# Side-chain swaps in a nanobody against a Mor domain protein

The target is a Mor transcription activator domain-containing protein from Bacillota, and the sequence used here may cover just one domain of it.

Target sequence: MKYSKADKVLPIEIVEIIQQYIDGEYLYIPRKVGKEKSWGEKSGTRNMLDVRNKDIYSKYLKGATIMELSSEFYLSDKSIRRIICEQKKKCSNST

Starting nanobody (VHH): QVQLVESGGGLVQAGGSLRLSCAASGYTSSIDVMGWFRQAPGKEREGVAAMPWSGDSTLYADSVKGRFTISRDKGKNTVYLQMDSLKPEDTATYYCAALVRRRGGFEHLQWGQGTQVTVSS

Predicted structure:
């Protein structure tokens, strides 16, 4: 993980506001919502992995076990569980 | 090895339709996902539509939703792109792509040679 000094990347007035809450510590700033590329704008590999992961989740919802998905997609149980978790977040945000 | 051969491109008037085909051959059992990409002159290649080889979970670019339909015929190892209500901005070289499992368990993207689609106004 890369770190950056706040005063190198932020205006001083913003640093001063942050210092009201956190001073002398490390701060993780998550990616801004709404700045993610749409599916079509992603790289080719990312596009295709997104489809694979959606398929994994669809099969999970239809009753496939973690073991069955791990065997079918040649992924570890941990990876399958992570993919399912990420997909639930996406599906929860749609009607 | 997986080989991909596209066909069905051509010249069509705005509002028209075309159907692209992509035949896969070789070790097709290693294909996880088939999809279509396009690249217009001076632009980056972008995803158009993709689907898993053995499932129903399709994705489309927002710009083509409702107009384009991806489908497959597993018996012929072929994926299709039905393009309806074509617009001049759909003009591009269309590429078939497959996400293929390789020895060692990693995925790689195999590309076809491309087929030209030109939509005149």
């Amino acid at each position: 993980m890369k770190y950056s000094k706040a005063d190198k990347v932020l205006p001083i007035e913003i640093v001063e506001i942050i210092q009201q809450y956190i001073d002398g510590e490390y701060l993780y700033i998550p990616r801004k919502v709404g700045k993610e590329k749409s599916w079509g704008e992603k790289s080719g590999t990312r596009n295709m992995l997104d489809v694979r992961n959606k398929d994994i989740y669809s099969k999970y919802l239809k009753g496939a076990t973690i073991m069955e998905l791990s065997s079918e997609f040649y992924l570890s149980d941990k990876s399958i569980r992570r993919i399912i978790c990420e997909q639930k977040k996406k599906c929860s945000n749609s009607t | 090895q997986v080989q991909l051969v596209e066909s069905g491109g051509g010249l069509v008037q705005a509002g028209g339709s075309l159907r692209l085909s992509c035949a896969a051959s070789g070790y097709t059992s290693s294909i996880d996902v088939m999809g279509w990409f396009r690249q217009a002159p001076g632009k980056e290649r972008e995803g158009v539509a993709a689907m898993p080889w053995s499932g129903d979970s399709t994705l489309y670019a927002d710009s083509v939703k409702g107009r384009f339909t991806i489908s497959r015929d597993k018996g012929k190892n072929t994926v299709y792109l039905q393009m309806d209500s074509l617009k001049p901005e759909d003009t591009a070289t269309y590429y078939c792509a497959a996400l293929v499992r390789r020895r060692g368990g990693f995925e790689h993207l195999q590309w076809g040679q491309g087929t030209q689609v030109t939509v005149s106004s």

Numbering runs sequentially along each chain, not by an antibody scheme. The site is mostly helical: target Trp39, Met48, Leu49 and Val51 offer nonpolar surface among the charged Asp50, Arg52, Lys54, Asp55 and Lys59, with Tyr74 in a nearby loop.

The nanobody meets it with its three variable loops (CDR1, CDR2 and CDR3) and with framework residues Phe37 and Gly47. From here on, residues are the binder's unless marked as the target's. Each trial alters the parent, the best design so far, and is compared with it. All structures and outcomes are computed predictions, not laboratory measurements.

## Trial 1: p.Gly35Leu/p.Leu59Pro/p.Leu99Phe

These swaps rank far worse than the parent. There, CDR1 Gly35 grazes target Met48, CDR2 Leu59 nestles among target Trp39, Asp50, Val51 and Lys54, and CDR3 Leu99 meets target Met48 and Leu49. The variant cannot be placed reliably, so crowding or backbone strain from proline are only guesses.

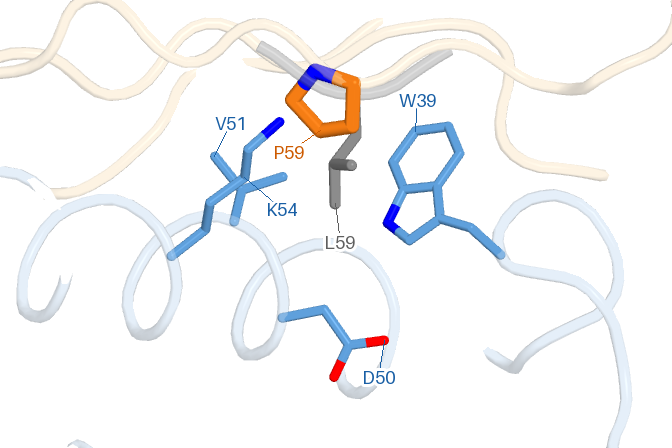
The p.Leu59Pro swap overlaid on the parent's pose by target Trp39, Asp50, Val51 and Lys54, with the old side chain gray, the new orange and target residues blue. In every panel, a dashed line is a polar contact in that particular model; a bond that most other predictions lack is treated as absent in the text.

## Trial 2: p.Asp32Tyr/p.Phe106Leu/p.Glu107Tyr

This combination is predicted to boost binding greatly. In CDR1, Asp32 only skimmed target Arg52, whereas Tyr32 hydrogen-bonds to the backbone of target Glu72 and leans on target Phe73. In CDR3, Tyr107 gives up glutamate's salt bridge to target Arg52, but lies against that residue and target Leu49 while hydrogen-bonding to the backbone of target Phe73. Position 106 makes no lasting contact either way.

Elsewhere, Leu99 reaches target Arg52, Arg101 bonds to the backbone of target Tyr74, and Arg103 rests against that tyrosine. A broad ring tipped with a hydroxyl plausibly suits this mix of nonpolar surface and exposed backbone, though no swap is isolated. All three are carried forward.

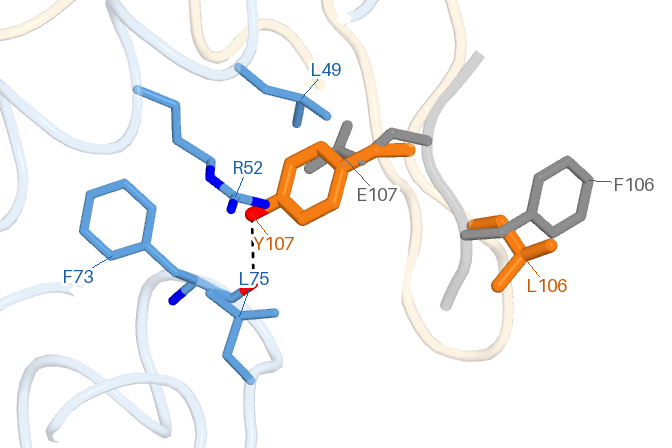
The p.Glu107Tyr/p.Phe106Leu swaps with target Leu49, Arg52, Phe73 and Leu75.

## Trial 3: p.Leu59Trp/p.Arg102Met

The pair ranks far worse. Trp59 abandons leucine's contacts and merely brushes target Asn47 and Val51, while CDR3 Met102 loses arginine's faint touch on target Tyr74. The backbone hydrogen bond between Gly47 and target Gly40 also goes, suggesting that the bulky indole pushes the framework away.

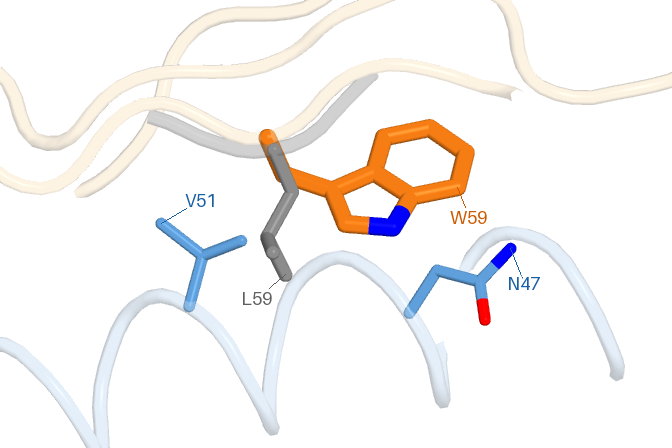
The p.Leu59Trp swap by target Asn47 and Val51, with the parent overlaid on the new pose.

## Trial 4: p.Pro52Ala/p.Ser54Asn

These CDR2 swaps rank better, and both join the parent. Ala52 sits against target Asp55, as proline did. Position 54 still hydrogen-bonds with target Lys59, now through backbone. Such similar contacts do not explain the gain, though removing proline might let the loop relax.

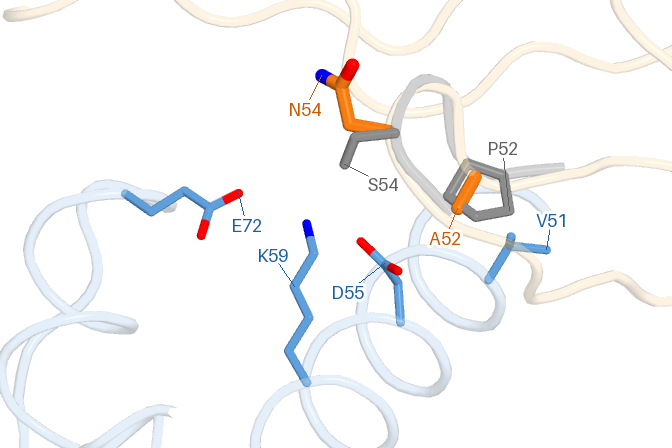
The p.Pro52Ala/p.Ser54Asn swaps with target Val51, Asp55, Lys59 and Glu72.

## Trial 5: p.Val33Ala/p.Leu59Ile/p.Tyr107Phe

Predicted binding diminishes sharply. CDR1 Val33 fitted against target Met48, Val51 and Arg52, but alanine scarcely reaches the first two. Phe107, lacking the hydroxyl, loses the bond to target Phe73, and the Arg101 bond to target Tyr74 disappears too. Ile59 keeps leucine's partners, making the other swaps likelier causes.

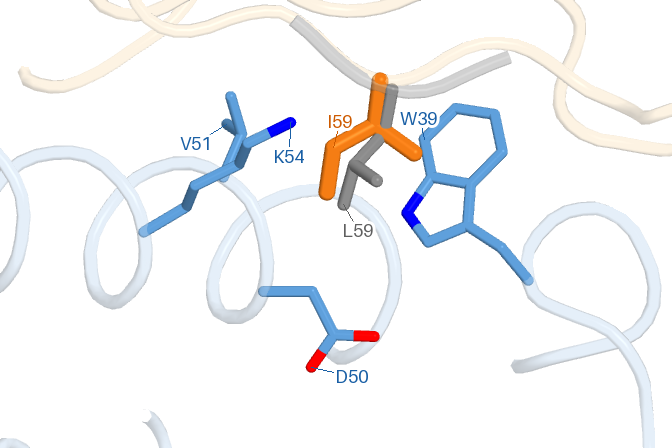
The p.Leu59Ile swap among target Trp39, Asp50, Val51 and Lys54.

## Trial 6: p.Met34Phe/p.Gly35Val

This CDR1 variant ranks far worse. Both original residues lie at the fringe of target Met48, and their replacements yield no dependable model of the complex. Position 34 usually faces the nanobody core, so added bulk could disturb the fold as well as the interface.

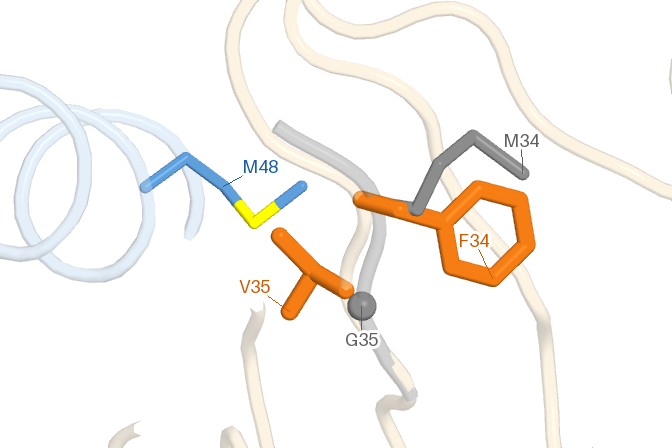
The p.Gly35Val/p.Met34Phe swaps beside target Met48.

## Trial 7: p.Tyr32Arg/p.Ser57Arg/p.Arg101Leu

Together these are predicted to diminish binding. Arg32 preserves tyrosine's contacts, and CDR2 Arg57 adds target Ser58 to serine's partners, target Lys54 and Asp55. Leu101 still touches target Tyr74, but its nonpolar side chain cannot supply the hydrogen bond. Backbone bonds from Gly47 to target Gly40 and Thr58 to target Lys54 also vanish, so the losses apparently outweigh the gains.

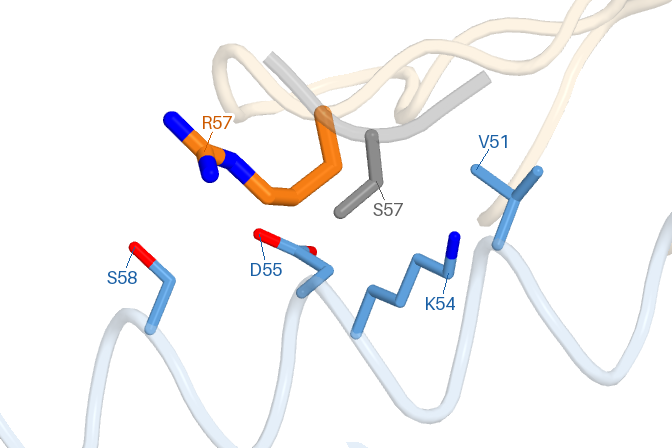
The p.Ser57Arg swap with target Val51, Lys54, Asp55 and Ser58.

## Trial 8: p.Ala50Phe/p.Met51Val/p.Arg101Tyr

The result ranks worse than the parent. In CDR2, Phe50 trades alanine's contact with target Trp39 for target Asn47, Met48 and Val51, while position 51 stays marginal. Leu59 parts from target Trp39 and Asp50, and Gly47 loses its bond, as though the ring were a wedge. Tyr101 touches target Tyr74 without arginine's hydrogen bond.

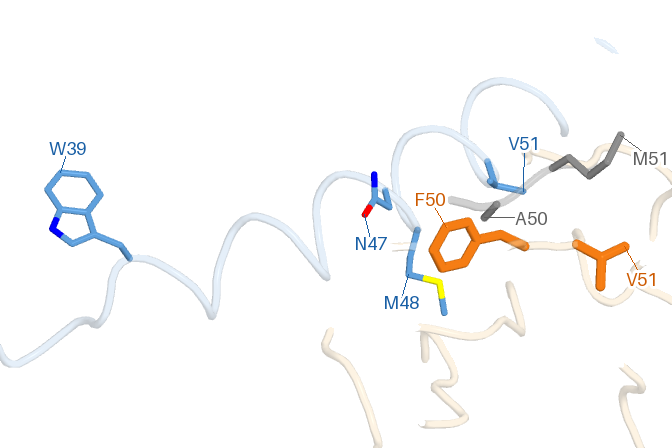
The p.Ala50Phe/p.Met51Val swaps with target Trp39, Asn47, Met48 and Val51.

## Trial 9: p.Tyr32Trp/p.Gly35Tyr/p.Leu59Tyr

These aromatic swaps rank far worse. With no trustworthy placement, the fate of the Tyr32 bond to target Glu72 is unknown. Rings replacing Gly35 near target Met48 and Leu59 near target Trp39 may overfill the interface.

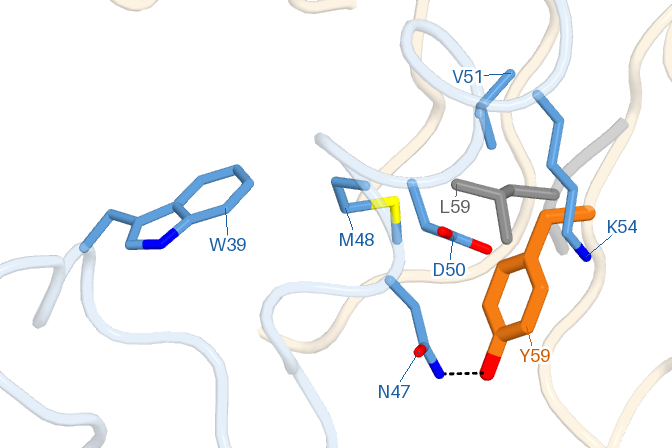
The p.Leu59Tyr swap with target Trp39, Asp50, Val51, Lys54 and neighbors.

## Trial 10: p.Met51Tyr/p.Arg103Tyr

Binding is predicted to diminish greatly. Tyr51, like methionine, hardly meets target Val51. Tyr103 loses arginine's hold on target Tyr74, and the Arg101 bond there goes too. CDR3 may have loosened, although strain within the nanobody at position 51 is also possible.

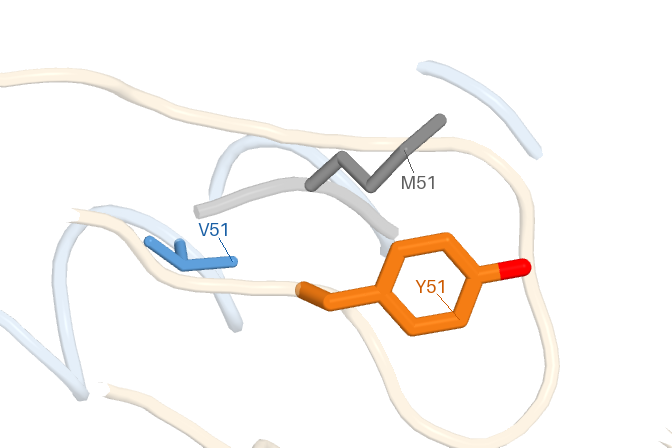
The p.Met51Tyr swap near target Val51.

## Trial 11: p.Tyr32Val/p.Leu109Tyr

This pair ranks far worse. Val32 touches target Arg52 and Phe73 but forfeits the bond to target Glu72. CDR3 Leu109 covered target Gly44, Thr45 and Met48; tyrosine keeps the latter two and bonds to the threonine's backbone. Meanwhile Phe37 leaves target Asn47 and Gly47 loses its bond, so a new hydrogen bond need not mean a better fit.

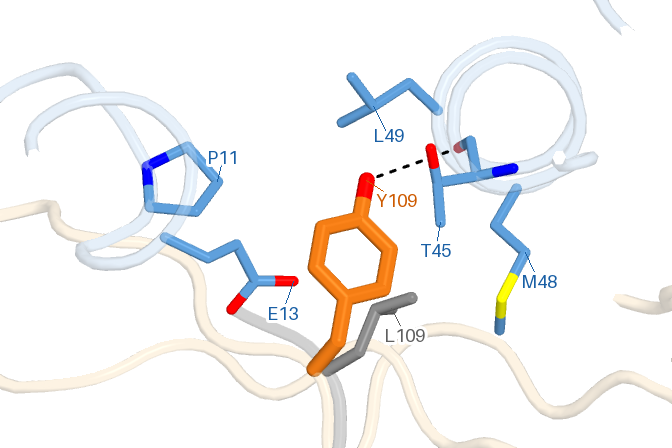
The p.Leu109Tyr swap by target Thr45, Met48 and Leu49, with the parent overlaid on the new pose.

## Trial 12: p.Val33Leu/p.Ser57Asp/p.Leu99Tyr

The three swaps are predicted to diminish binding severely. No credible arrangement emerges, leaving only the parent's contacts as clues. Val33 and Leu99 share target Met48 and Arg52, where larger residues might collide, and Asp57 would bring negative charge close to target Asp55.

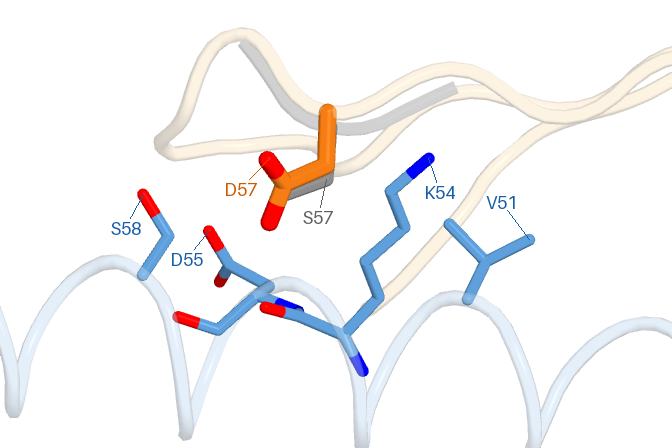
The p.Ser57Asp swap overlaid on the parent's pose by target Val51, Lys54, Asp55 and Ser58.

## Trial 13: p.Ala50Lys/p.Arg101Ser

Against the parent, this ranks far worse. Lys50 reaches target Met48 and Val51 and hydrogen-bonds to target Asn47, but alanine's contact with target Trp39 and the Gly47 bond are lost. The echo of Phe50 suggests limited room here. Ser101 appears too short to engage target Tyr74.

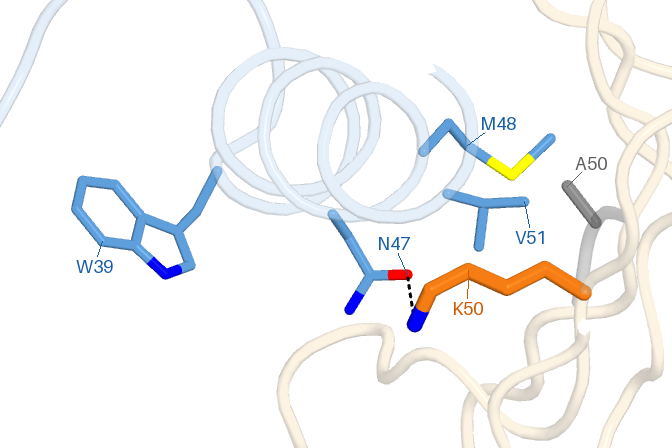
The p.Ala50Lys swap with target Trp39, Asn47, Met48 and Val51.

## Trial 14: p.Gly35Val/p.Arg103Phe

Expected binding diminishes steeply. The swaps replace the arginine lying against target Tyr74 and add bulk near target Met48, and the complex becomes too uncertain to read. Every Gly35 replacement so far shares that fate, suggesting no space for a side chain, though each came with other swaps.

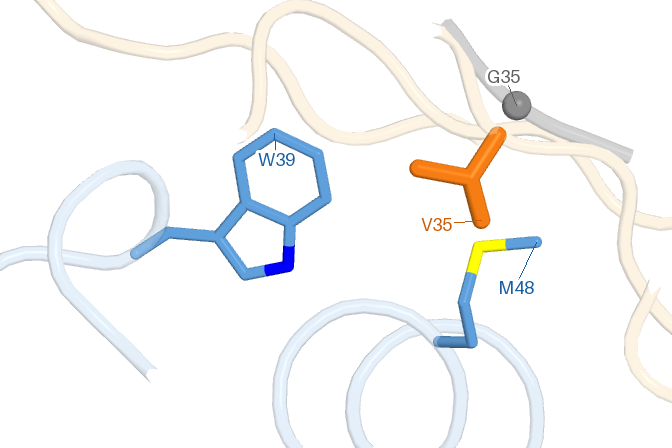
The p.Gly35Val swap overlaid on the parent's pose by target Trp39 and Met48.

## Trial 15: p.Tyr32Ile/p.Asn54Ser/p.Leu106Phe

This set ranks worse. Ile32 contacts target Arg52 and Phe73 without tyrosine's bond to target Glu72. Ser54 bonds to target Lys59 and Glu72, and position 106 remains unengaged. The added polar contacts seem not to offset the losses, which include Leu99 leaving target Arg52 and Arg103 leaving target Tyr74.

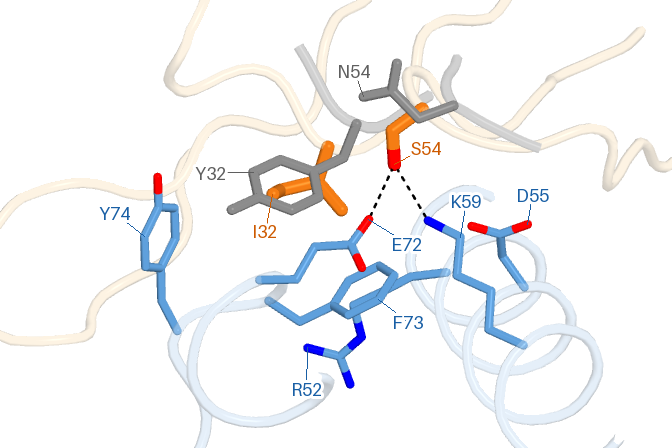
The p.Tyr32Ile/p.Asn54Ser swaps with target Arg52, Lys59, Glu72, Phe73 and neighbors.

## Trial 16: p.Val33Ala/p.Arg101Ser/p.Leu109Phe

The variant ranks far worse, and the nanobody shifts on the target. Ala33 retains only target Met48, Ser101 hardly reaches target Tyr74, and Phe109 drops leucine's contact with target Gly44. Shrinking two side chains while enlarging another may tilt the binding face.

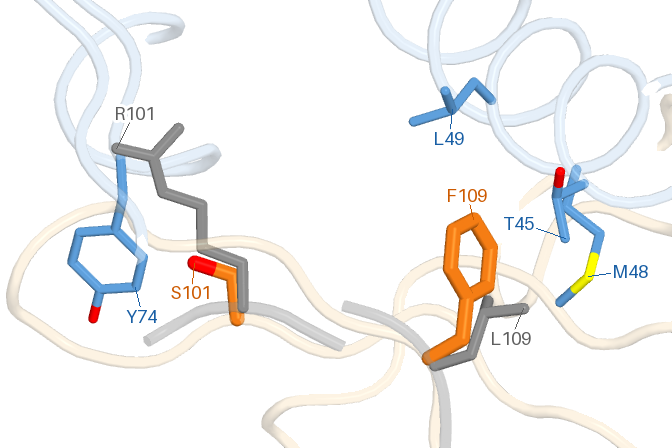
The p.Leu109Phe/p.Arg101Ser swaps by target Thr45, Met48, Leu49 and Tyr74, with the parent overlaid on the new pose.

## Trial 17: p.Ala52Tyr/p.Ser57Asp/p.Leu59Lys

These CDR2 swaps greatly diminish predicted binding. The variant finds no reliable orientation, so explanations are tentative. Ala52 and Ser57 both adjoin target Asp55, which tyrosine could crowd and aspartate repel. Lys59 would put a positive charge in leucine's niche beside target Lys54.

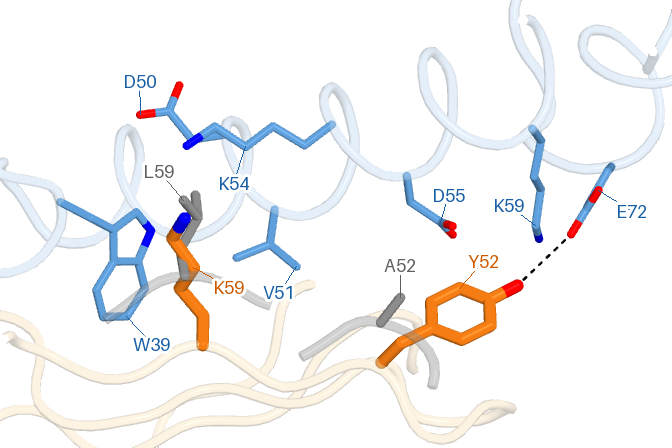
The p.Leu59Lys/p.Ala52Tyr swaps with target Trp39, Val51, Lys54, Asp55 and neighbors.

## Trial 18: p.Tyr32Asp/p.Arg103Leu

With these swaps the design ranks far worse. Asp32 touches target Arg52 and Phe73 but lacks the bond to target Glu72, and Leu103 lets go of target Tyr74. Gly47 and Ala50 also lose their contacts, hinting that changes at one end of the site unsettle the other.

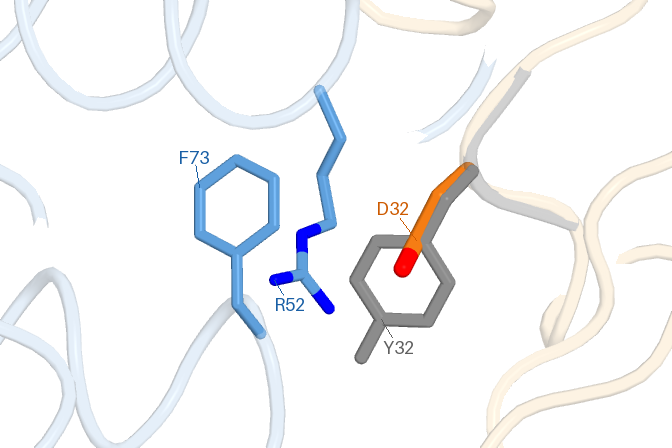
The p.Tyr32Asp swap by target Arg52 and Phe73, with the parent overlaid on the new pose.

## Trial 19: p.Ala52Pro/p.Asn54Leu/p.Tyr107Ser

This combination is predicted to diminish binding markedly. Pro52 still meets target Asp55, but Leu54 loses the hydrogen bond with target Lys59. Ser107 only grazes target Leu49, surrendering tyrosine's contacts with target Arg52 and Phe73. A hydroxyl probably needs the ring's reach to be useful here.

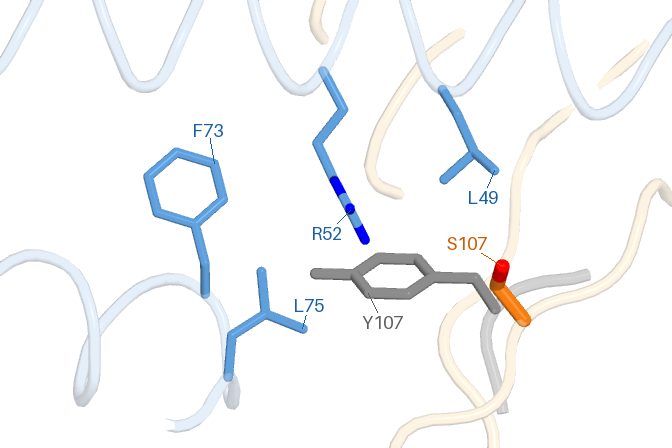
The p.Tyr107Ser swap with target Leu49, Arg52, Phe73 and Leu75.

## The final design

The best design comes from trial 4 and carries p.Asp32Tyr/p.Pro52Ala/p.Ser54Asn/p.Phe106Leu/p.Glu107Tyr. It ranks far better than the start, with a confidently predicted interface.

Final sequence: QVQLVESGGGLVQAGGSLRLSCAASGYTSSIYVMGWFRQAPGKEREGVAAMAWNGDSTLYADSVKGRFTISRDKGKNTVYLQMDSLKPEDTATYYCAALVRRRGGLYHLQWGQGTQVTVSS

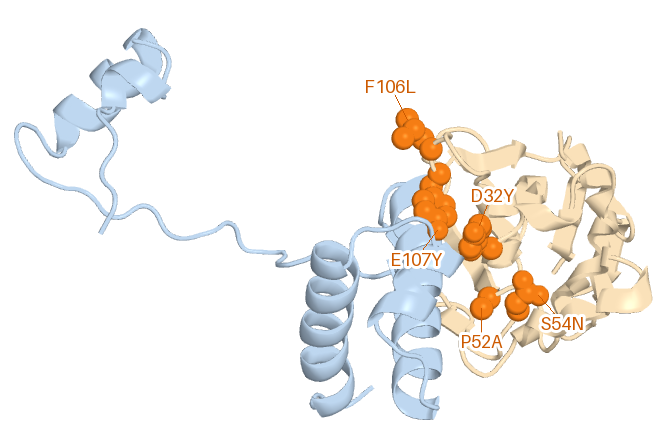
The final complex, with the target pale blue, the binder pale orange and side chains that differ from the start as orange spheres.

## What this target wants from a binder

Because swaps always came in groups, preferences at single positions are inferences. Over the nonpolar surface of target Trp39, Met48, Leu49 and Val51, the predictions favor moderate aliphatic side chains: Val33, Leu59, Leu99 and Leu109, supported by Phe37. Tiny Gly35 and Ala50 appear to permit a close approach, with Gly47 bonded to target Gly40.

Along target Glu72, Phe73 and Tyr74, they favor long side chains that both cover surface and hydrogen-bond to backbone: Tyr32, Tyr107 and Arg101, with Arg103 adding contact. Near target Asp55 and Lys59, the preferred set is compact and uncharged: Ala52, Asn54 and Ser57.

The predictions disfavor enlarging positions 35 or 50, placing aromatic rings at 59, 99 or 109, and shortening 33, 101 or 107. They also weigh against aspartate at 57, and against new contacts that cost existing backbone hydrogen bonds.